The starting design was a nanobody modelled against a UspA domain-containing protein from Ranunculales, with its CDR3 lying along an exposed target strand and its CDR1 and CDR2 resting on neighbouring, largely hydrophobic surface. All structures and binding changes described here came from computation, and none was observed experimentally.

Target sequence: MEMTRKILVVVEEVEVARTALQWALHNLLRFGDLIILLHVFPSTRSRNKNKQRSLRLKGFQLALSFKDICDQVPDAKVEIVVREGDQDGRTIASTISEVSASDLVLGLHDRSFLHR

Starting nanobody sequence: QVQLQESGGGLVQAGGSLRLSCTASGRTFSILSMGWFRQAPGKEREFVATVHLRLPITDYADSVKGRFTISRDNAKNTVYLQMNSLKPEDTAVYYCAAAVYGIGRREGFYQYWGQGTQVTVSS

In silico complex, binder last:
Amino acid sequence: MEMTRKILVVVEEVEVARTALQWALHNLLRFGDLIILLHVFPSTRSRNKNKQRSLRLKGFQLALSFKDICDQVPDAKVEIVVREGDQDGRTIASTISEVSASDLVLGLHDRSFLHR
Amino acid sequence: QVQLQESGGGLVQAGGSLRLSCTASGRTFSILSMGWFRQAPGKEREFVATVHLRLPITDYADSVKGRFTISRDNAKNTVYLQMNSLKPEDTAVYYCAAAVYGIGRREGFYQYWGQGTQVTVSS
């Protein structure tokens, strides 16, 4: 009767996003949980494919730096998802449904769409 | 830093309805989700429902889906739990909870808790 819990962690290039991950690793994570590191990069209106590829690569590199933090926990299961999407949280919400995540972790900061 | 106050509990006949309210005060900008847990006599506290205060994300325990609806009024720092088609097994103390780092079903996700409000559903 084992169910894999999936924790979706939003990856951003700000310290509070790393703090939120650290909190989840110490306070939320249990054996057998899957951590899904999600980075959403913005859609470009320029139709510049090179810019789009660059943003995706930077997002993946950032997600790898978050995975390095996760690797400090023995036997942690980690996957990376990098998506092009909206910067207002809609892509995060749709991703939760698509991967069937039970938990969403993120850090709040001044440039976040969540700041009010 | 954040205080939560529940209201709206009471006695109701089976099949009836109640609406619970939870108002947050203090440093409310820091919270990202609010939800409801309940504890019946002799049982462990269990998840009921939760809502993200910024994203269009809600979640419900299987036992209340279709009967309970969680909603929010961010201008008032308040969430509501509309409870319809109440059953005697819904009898419990209902606790409001708030989380800083996201949204989830587990108690450990929530840093702030209210004192609880009693809901009693008679046969």

Numbering ran sequentially along each chain, not by an antibody scheme. In CDR3, binder Tyr101 and Ile103 formed backbone hydrogen bonds with target Leu106 and Leu104, respectively, while binder Phe109 and Arg106 reached the area around target Leu28 and Asp103. Each variant introduced one or more substitutions into the working design, the best nanobody up to that point, and was compared with it.

The first variant, p.Phe29Ser, replaced a CDR1 residue that only grazed target Leu108 and Arg116. Predicted binding was essentially unchanged. Serine still brushed Leu108, suggesting that the ring had contributed little, and the substitution was not kept.

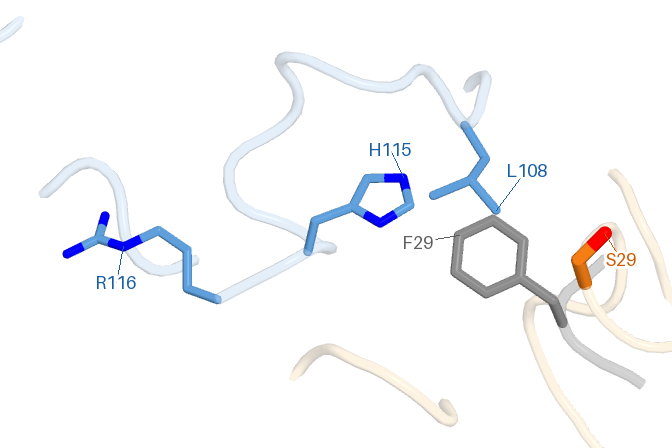
The p.Phe29Ser site, with the old side chain in gray, the new one in orange, and target Leu108, His115 and Arg116 in blue. Here and below, any dashes link polar atoms that lie close in one sampled model; a bond that most other predictions lack is treated as absent in the text.

In CDR3, p.Gly104Arg altered a glycine in faint contact with target Ser102 and Asp103. The modelled interaction became much weaker, and no reliable binding arrangement emerged. Despite the nearby acid, a long cationic side chain may have lacked room, or the loop may have needed glycine's backbone freedom.

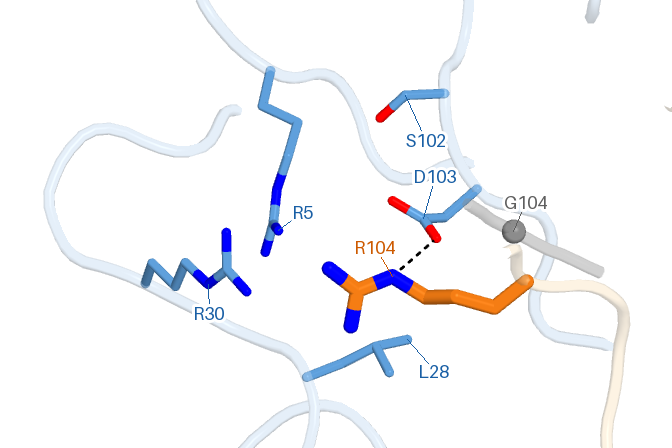
Substitution p.Gly104Arg beside target Arg5, Arg30, Ser102 and Asp103.

Binder Tyr101, which lay against Ala20 and Trp23 on a target helix, was changed by p.Tyr101Leu. This was predicted to diminish binding greatly. Leucine kept both contacts and the backbone bond to target Leu106, but CDR2 lost packing on target Phe113, Leu114 and Arg116. The ring may therefore have helped position the whole nanobody.

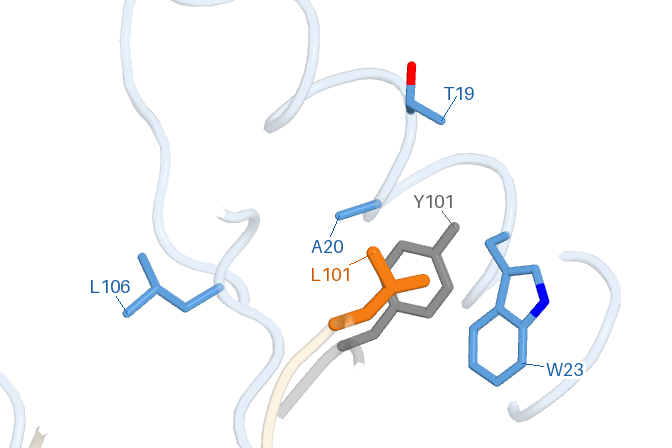
Substitution p.Tyr101Leu with target Thr19, Ala20, Trp23 and Leu106.

With p.Tyr101Gly, the side chain facing target Ala20 and Trp23 was removed altogether. The modelled interaction weakened sharply, and the nanobody could not be placed with confidence. Lost packing and a more flexible backbone were both plausible causes.

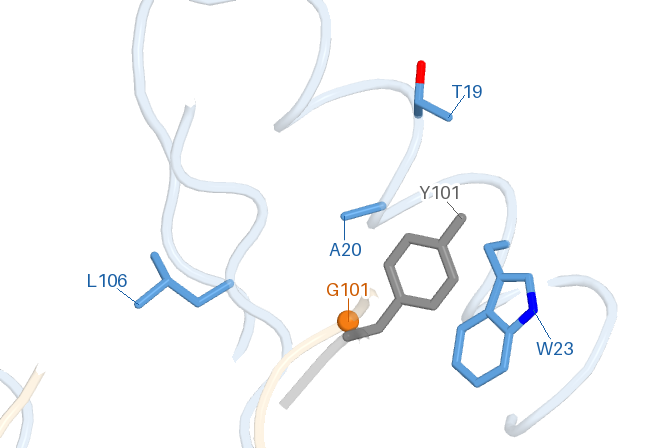
Substitution p.Tyr101Gly near target Ala20, Trp23 and Leu106.

The variant p.Tyr101Ala left a methyl group facing the same helix. Predicted binding diminished, though less than with leucine or glycine. Alanine held target Trp23 and the backbone bond but no longer reached Ala20, and CDR2 again loosened. Since alanine fared better than leucine, shape probably mattered more than hydrophobic bulk alone.

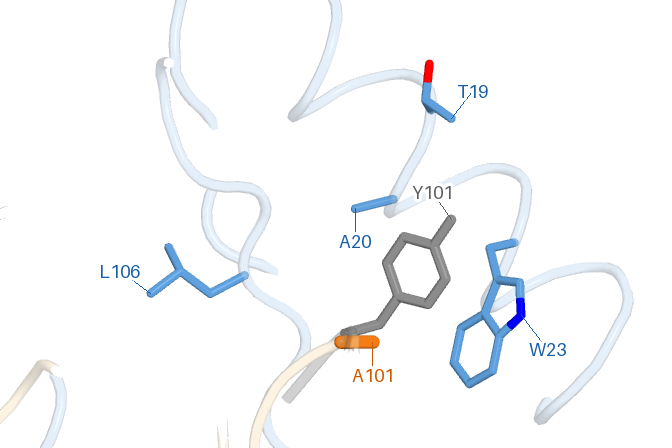
Substitution p.Tyr101Ala facing target Ala20 and Trp23.

Next, p.Gly102Phe put a ring on a CDR3 residue that had only skimmed target Leu104 and Leu106. The result was a far weaker modelled interaction. Phenylalanine reached target Trp23 and Leu28, while CDR2 lost contacts with target Leu114 and Arg116. Fitting the ring in probably shifted the nanobody, so extra local contact did not mean a better interface.

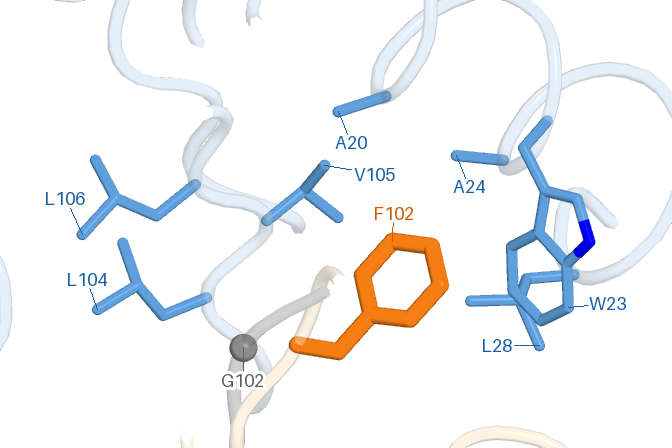
Substitution p.Gly102Phe among target Trp23, Leu28, Leu104 and Leu106.

In CDR1, p.Leu32Ala shortened a side chain that touched target Leu106, Leu108 and Leu114. It was predicted to boost binding and entered the working design. Alanine retained only Leu108, and CDR2 let go of Leu114. However, binder Arg54 gained target Leu108 and Phe113, and binder Tyr101 gained target Thr19. The smaller residue apparently let the surrounding loops settle more favorably.

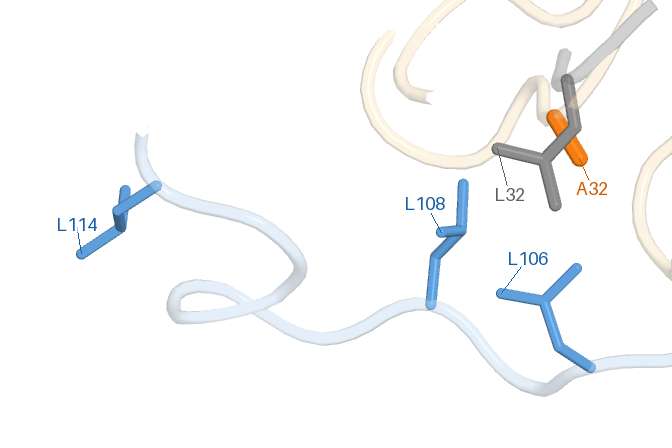
Substitution p.Leu32Ala with target Leu106, Leu108 and Leu114.

The substitution p.Ile103Glu charged a CDR3 residue that met target Leu104 through both side chain and backbone. Predicted binding fell steeply, with no dependable model of the complex. Burying a carboxylate against leucine would cost hydration, and glutamate also suits strand geometry less well than isoleucine.

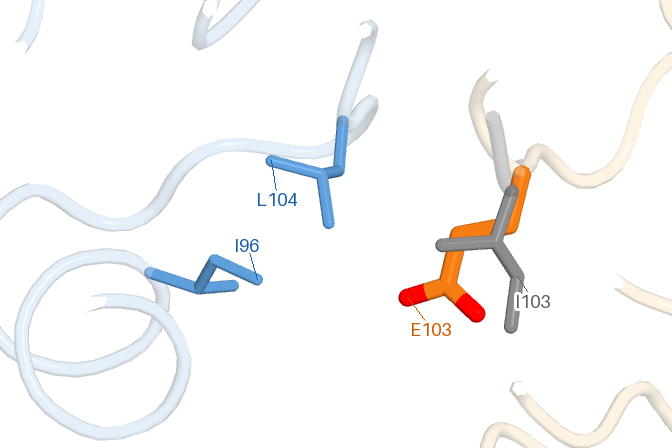
Substitution p.Ile103Glu, overlaid on the earlier design's pose, beside target Ile96 and Leu104.

In CDR2, p.Leu55Phe enlarged a residue resting on target Gly89 and Phe113. The modelled interaction got weaker. The ring touched target Asp88, Gly89, Ile92 and Leu106 but left Phe113. Binder Arg54 also lost target Leu108, and binder Pro56 lost target Ala93, so in this setting the ring seemed to displace its neighbours.

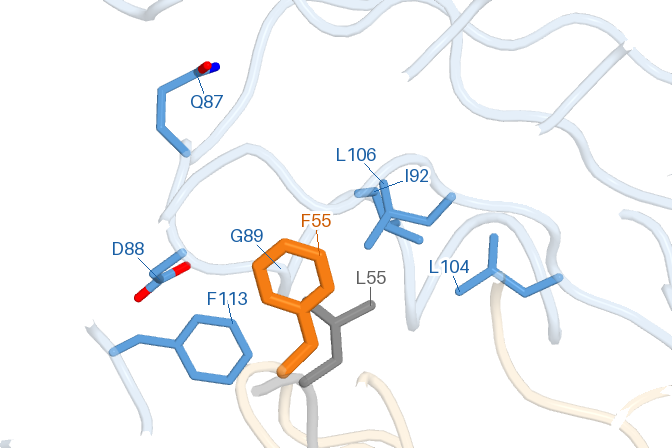
Substitution p.Leu55Phe near target Asp88, Gly89, Ile92, Leu106 and Phe113.

The variant p.His52Phe/p.Leu55Phe repeated that substitution and also replaced the CDR2 histidine lying on target Leu106. Together they were predicted to boost binding, and both joined Ala32 in the working design. Binder Phe52 covered target Leu106 and Phe113, while binder Phe55 lay across target Asp88, Gly89, Arg90 and Ala93, although binder Ile57 lost target Ile96. The less polar ring at 52 may have taken over Phe113 and let Phe55 sit differently. Because p.His52Phe was never tried alone, its separate contribution remained unknown.

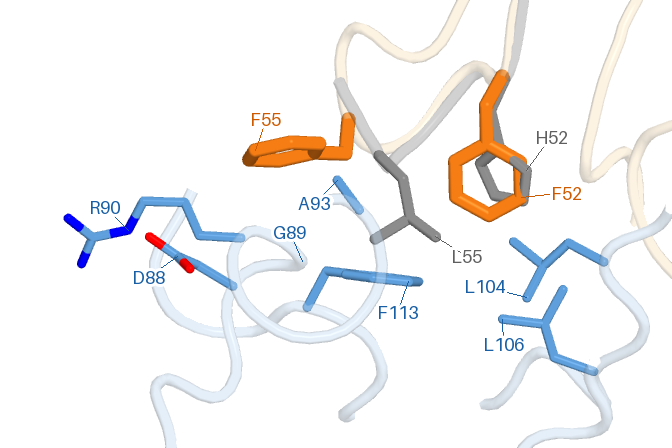
Substitutions p.His52Phe/p.Leu55Phe with target Asp88, Gly89, Arg90, Ala93, Leu106 and Phe113.

Binder Arg106 in CDR3, replaced in p.Arg106His, had formed a salt bridge with target Asp103 and a hydrogen bond to the Leu28 backbone, while lying close to the positive target residues Arg5 and Arg30. The modelled interaction stayed about the same. Histidine made only glancing contacts, so relief from repulsion may have offset the lost bonds. Arginine was retained.

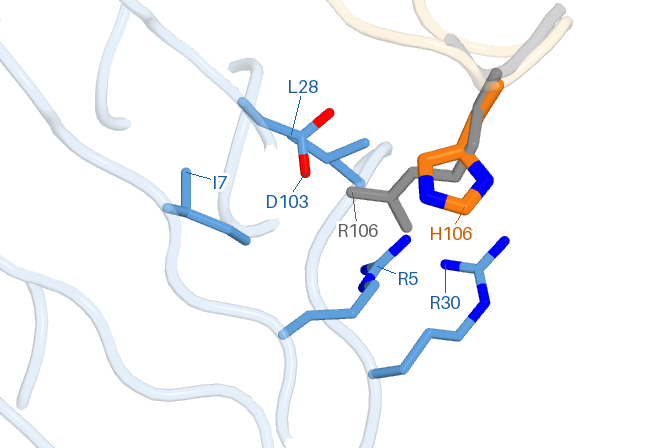
Substitution p.Arg106His among target Arg5, Leu28, Arg30 and Asp103.

In p.Phe55Leu/p.Gly102Tyr, the CDR2 ring spanning target Asp88 to Ala93 reverted to leucine, and the CDR3 glycine skirting target Leu104 to Leu106 became tyrosine. The pair was predicted to diminish binding. Leucine exchanged target Arg90 and Ala93 for Phe113. Tyrosine met target Trp23 and Leu28 and hydrogen-bonded to Asp103, but neighbouring binder residues lost contacts with Leu28 and Asp103. Crowding at 102 was again plausible, though the two effects could not be separated.

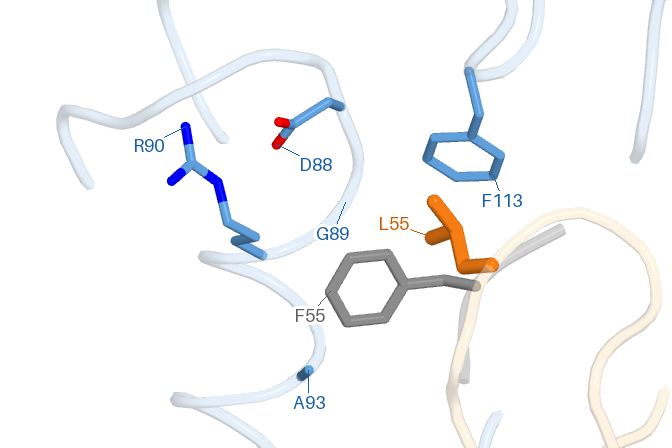
The p.Phe55Leu site with target Asp88, Gly89, Arg90, Ala93 and Phe113.

Back in CDR1, p.Ala32Met lengthened the small residue touching target Leu108. A much weaker modelled interaction followed. Methionine added target Leu106, but binder Phe52 and Arg54 both lost target Phe113. As with the original leucine, bulk here appeared to interfere with the seating of CDR2.

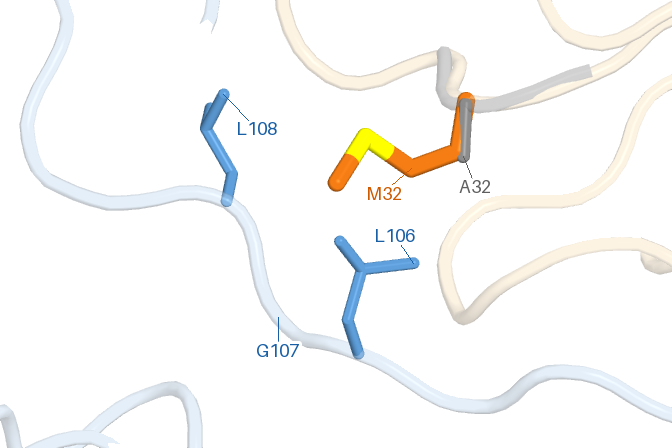
Substitution p.Ala32Met beside target Leu106, Gly107 and Leu108.

The variant p.Tyr101Leu/p.Arg106His replaced both the ring on target Thr19, Ala20 and Trp23 and the arginine paired with target Asp103. Predicted binding dropped heavily. Leucine missed Thr19, histidine made little contact, and CDR2 lost target Leu108 and Phe113. The earlier single variants pointed to the leucine as the likelier cause.

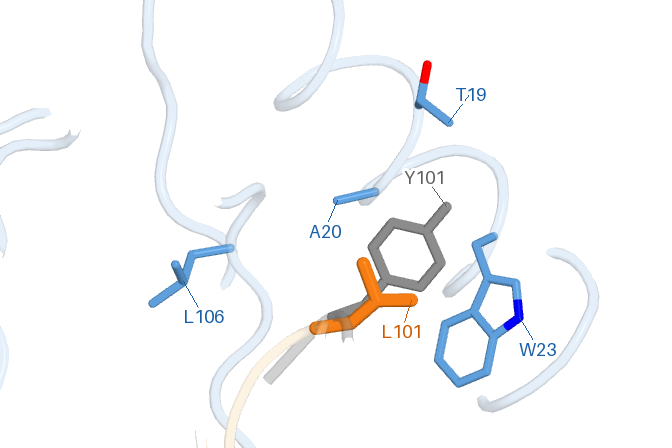
The p.Tyr101Leu site with target Thr19, Ala20, Trp23 and Leu106.

Two CDR3 rings gave way to small polar groups in p.Tyr101Ser/p.Phe109Asn. Binder Tyr101 had covered the target helix, and binder Phe109 had touched target Trp23, Leu28 and the strand from Asp103 to Val105. The modelled interaction was greatly weakened, leaving no trustworthy pose. Stripping nonpolar cover from around Trp23 was a likely reason, although neither substitution was tested separately.

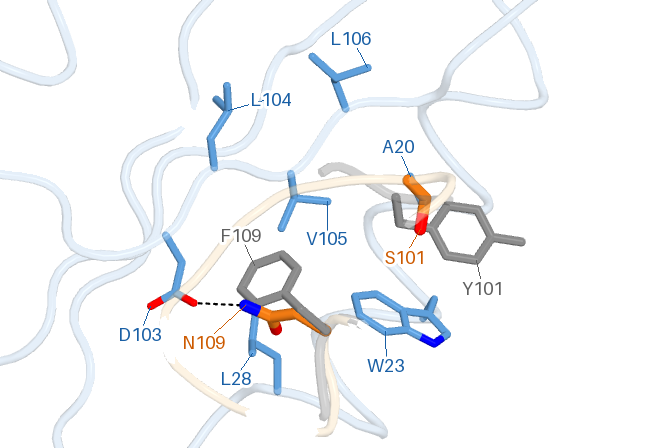
Substitutions p.Tyr101Ser/p.Phe109Asn near target Ala20, Trp23, Leu28 and Val105.

With p.Tyr101Lys, a flexible, charged chain replaced the ring against target Thr19, Ala20 and Trp23. This was predicted to diminish binding. Lysine preserved Ala20, Trp23 and the backbone bond but not Thr19, and binder Phe55 slipped off target Asp88 and Arg90. Its methylene groups probably substituted only partly for a flat aromatic face.

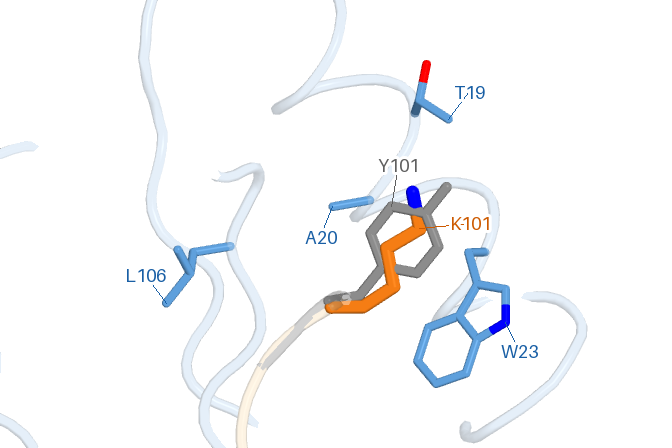
Substitution p.Tyr101Lys against target Thr19, Ala20 and Trp23.

The substitution p.Phe109Met exchanged the CDR3 ring between target Trp23, Leu28 and the strand for a flexible nonpolar chain. The modelled interaction got stronger, and the change was kept. Methionine held Trp23, Leu28 and Asp103 while releasing Leu104 and Val105. Binder Arg105 gained backbone hydrogen bonds to target Ser102 and Asp103, and binder Ile57 regained target Ile96, though binder Arg106 lost its Asp103 salt bridge. The slimmer side chain may have let CDR3 pair further along the strand.

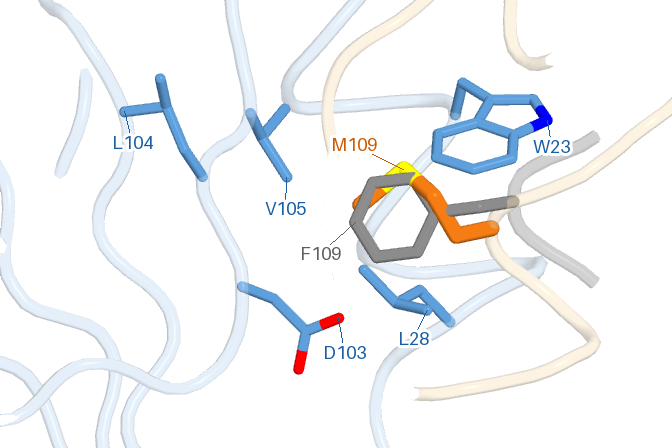
Substitution p.Phe109Met with target Trp23, Leu28, Asp103, Leu104 and Val105.

The best design overall carried p.Leu32Ala/p.His52Phe/p.Leu55Phe/p.Phe109Met. Its interface was modelled with confidence, and its predicted binding was far stronger than that of the starting nanobody.

Final nanobody sequence: QVQLQESGGGLVQAGGSLRLSCTASGRTFSIASMGWFRQAPGKEREFVATVFLRFPITDYADSVKGRFTISRDNAKNTVYLQMNSLKPEDTAVYYCAAAVYGIGRREGMYQYWGQGTQVTVSS

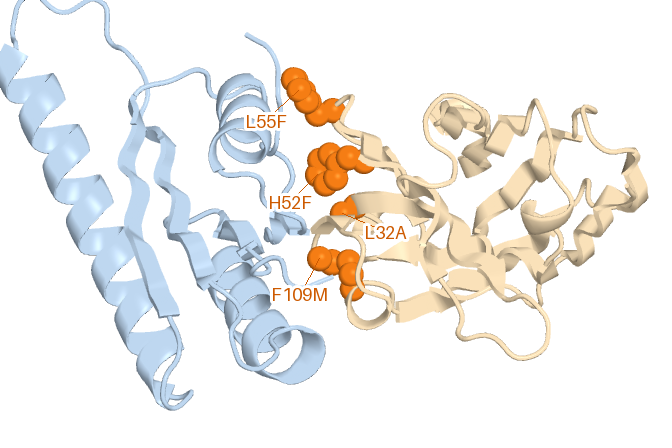
The whole final complex, with the target in pale blue, the binder in pale orange and the side chains differing from the start as orange spheres.

For this target, the predictions favored a CDR3 that paired its backbone with target Ser102 to Leu106. Binder position 101 did best with tyrosine against target Thr19, Ala20 and Trp23, position 103 with nonpolar isoleucine against target Leu104, and position 109 with methionine against target Trp23 and Leu28. They also favored a small residue at binder position 32, leaving room for Arg54 to reach target Leu108 and Phe113, and phenylalanines at 52 and 55 together, covering target Leu106, Phe113 and the Asp88 to Ala93 stretch. Binder positions 29 and 106 tolerated the substitutions tried. The models argued against replacing binder Tyr101, adding bulk at 32 or at the glycines 102 and 104, placing an acid at 103, and introducing Phe55 while His52 remained.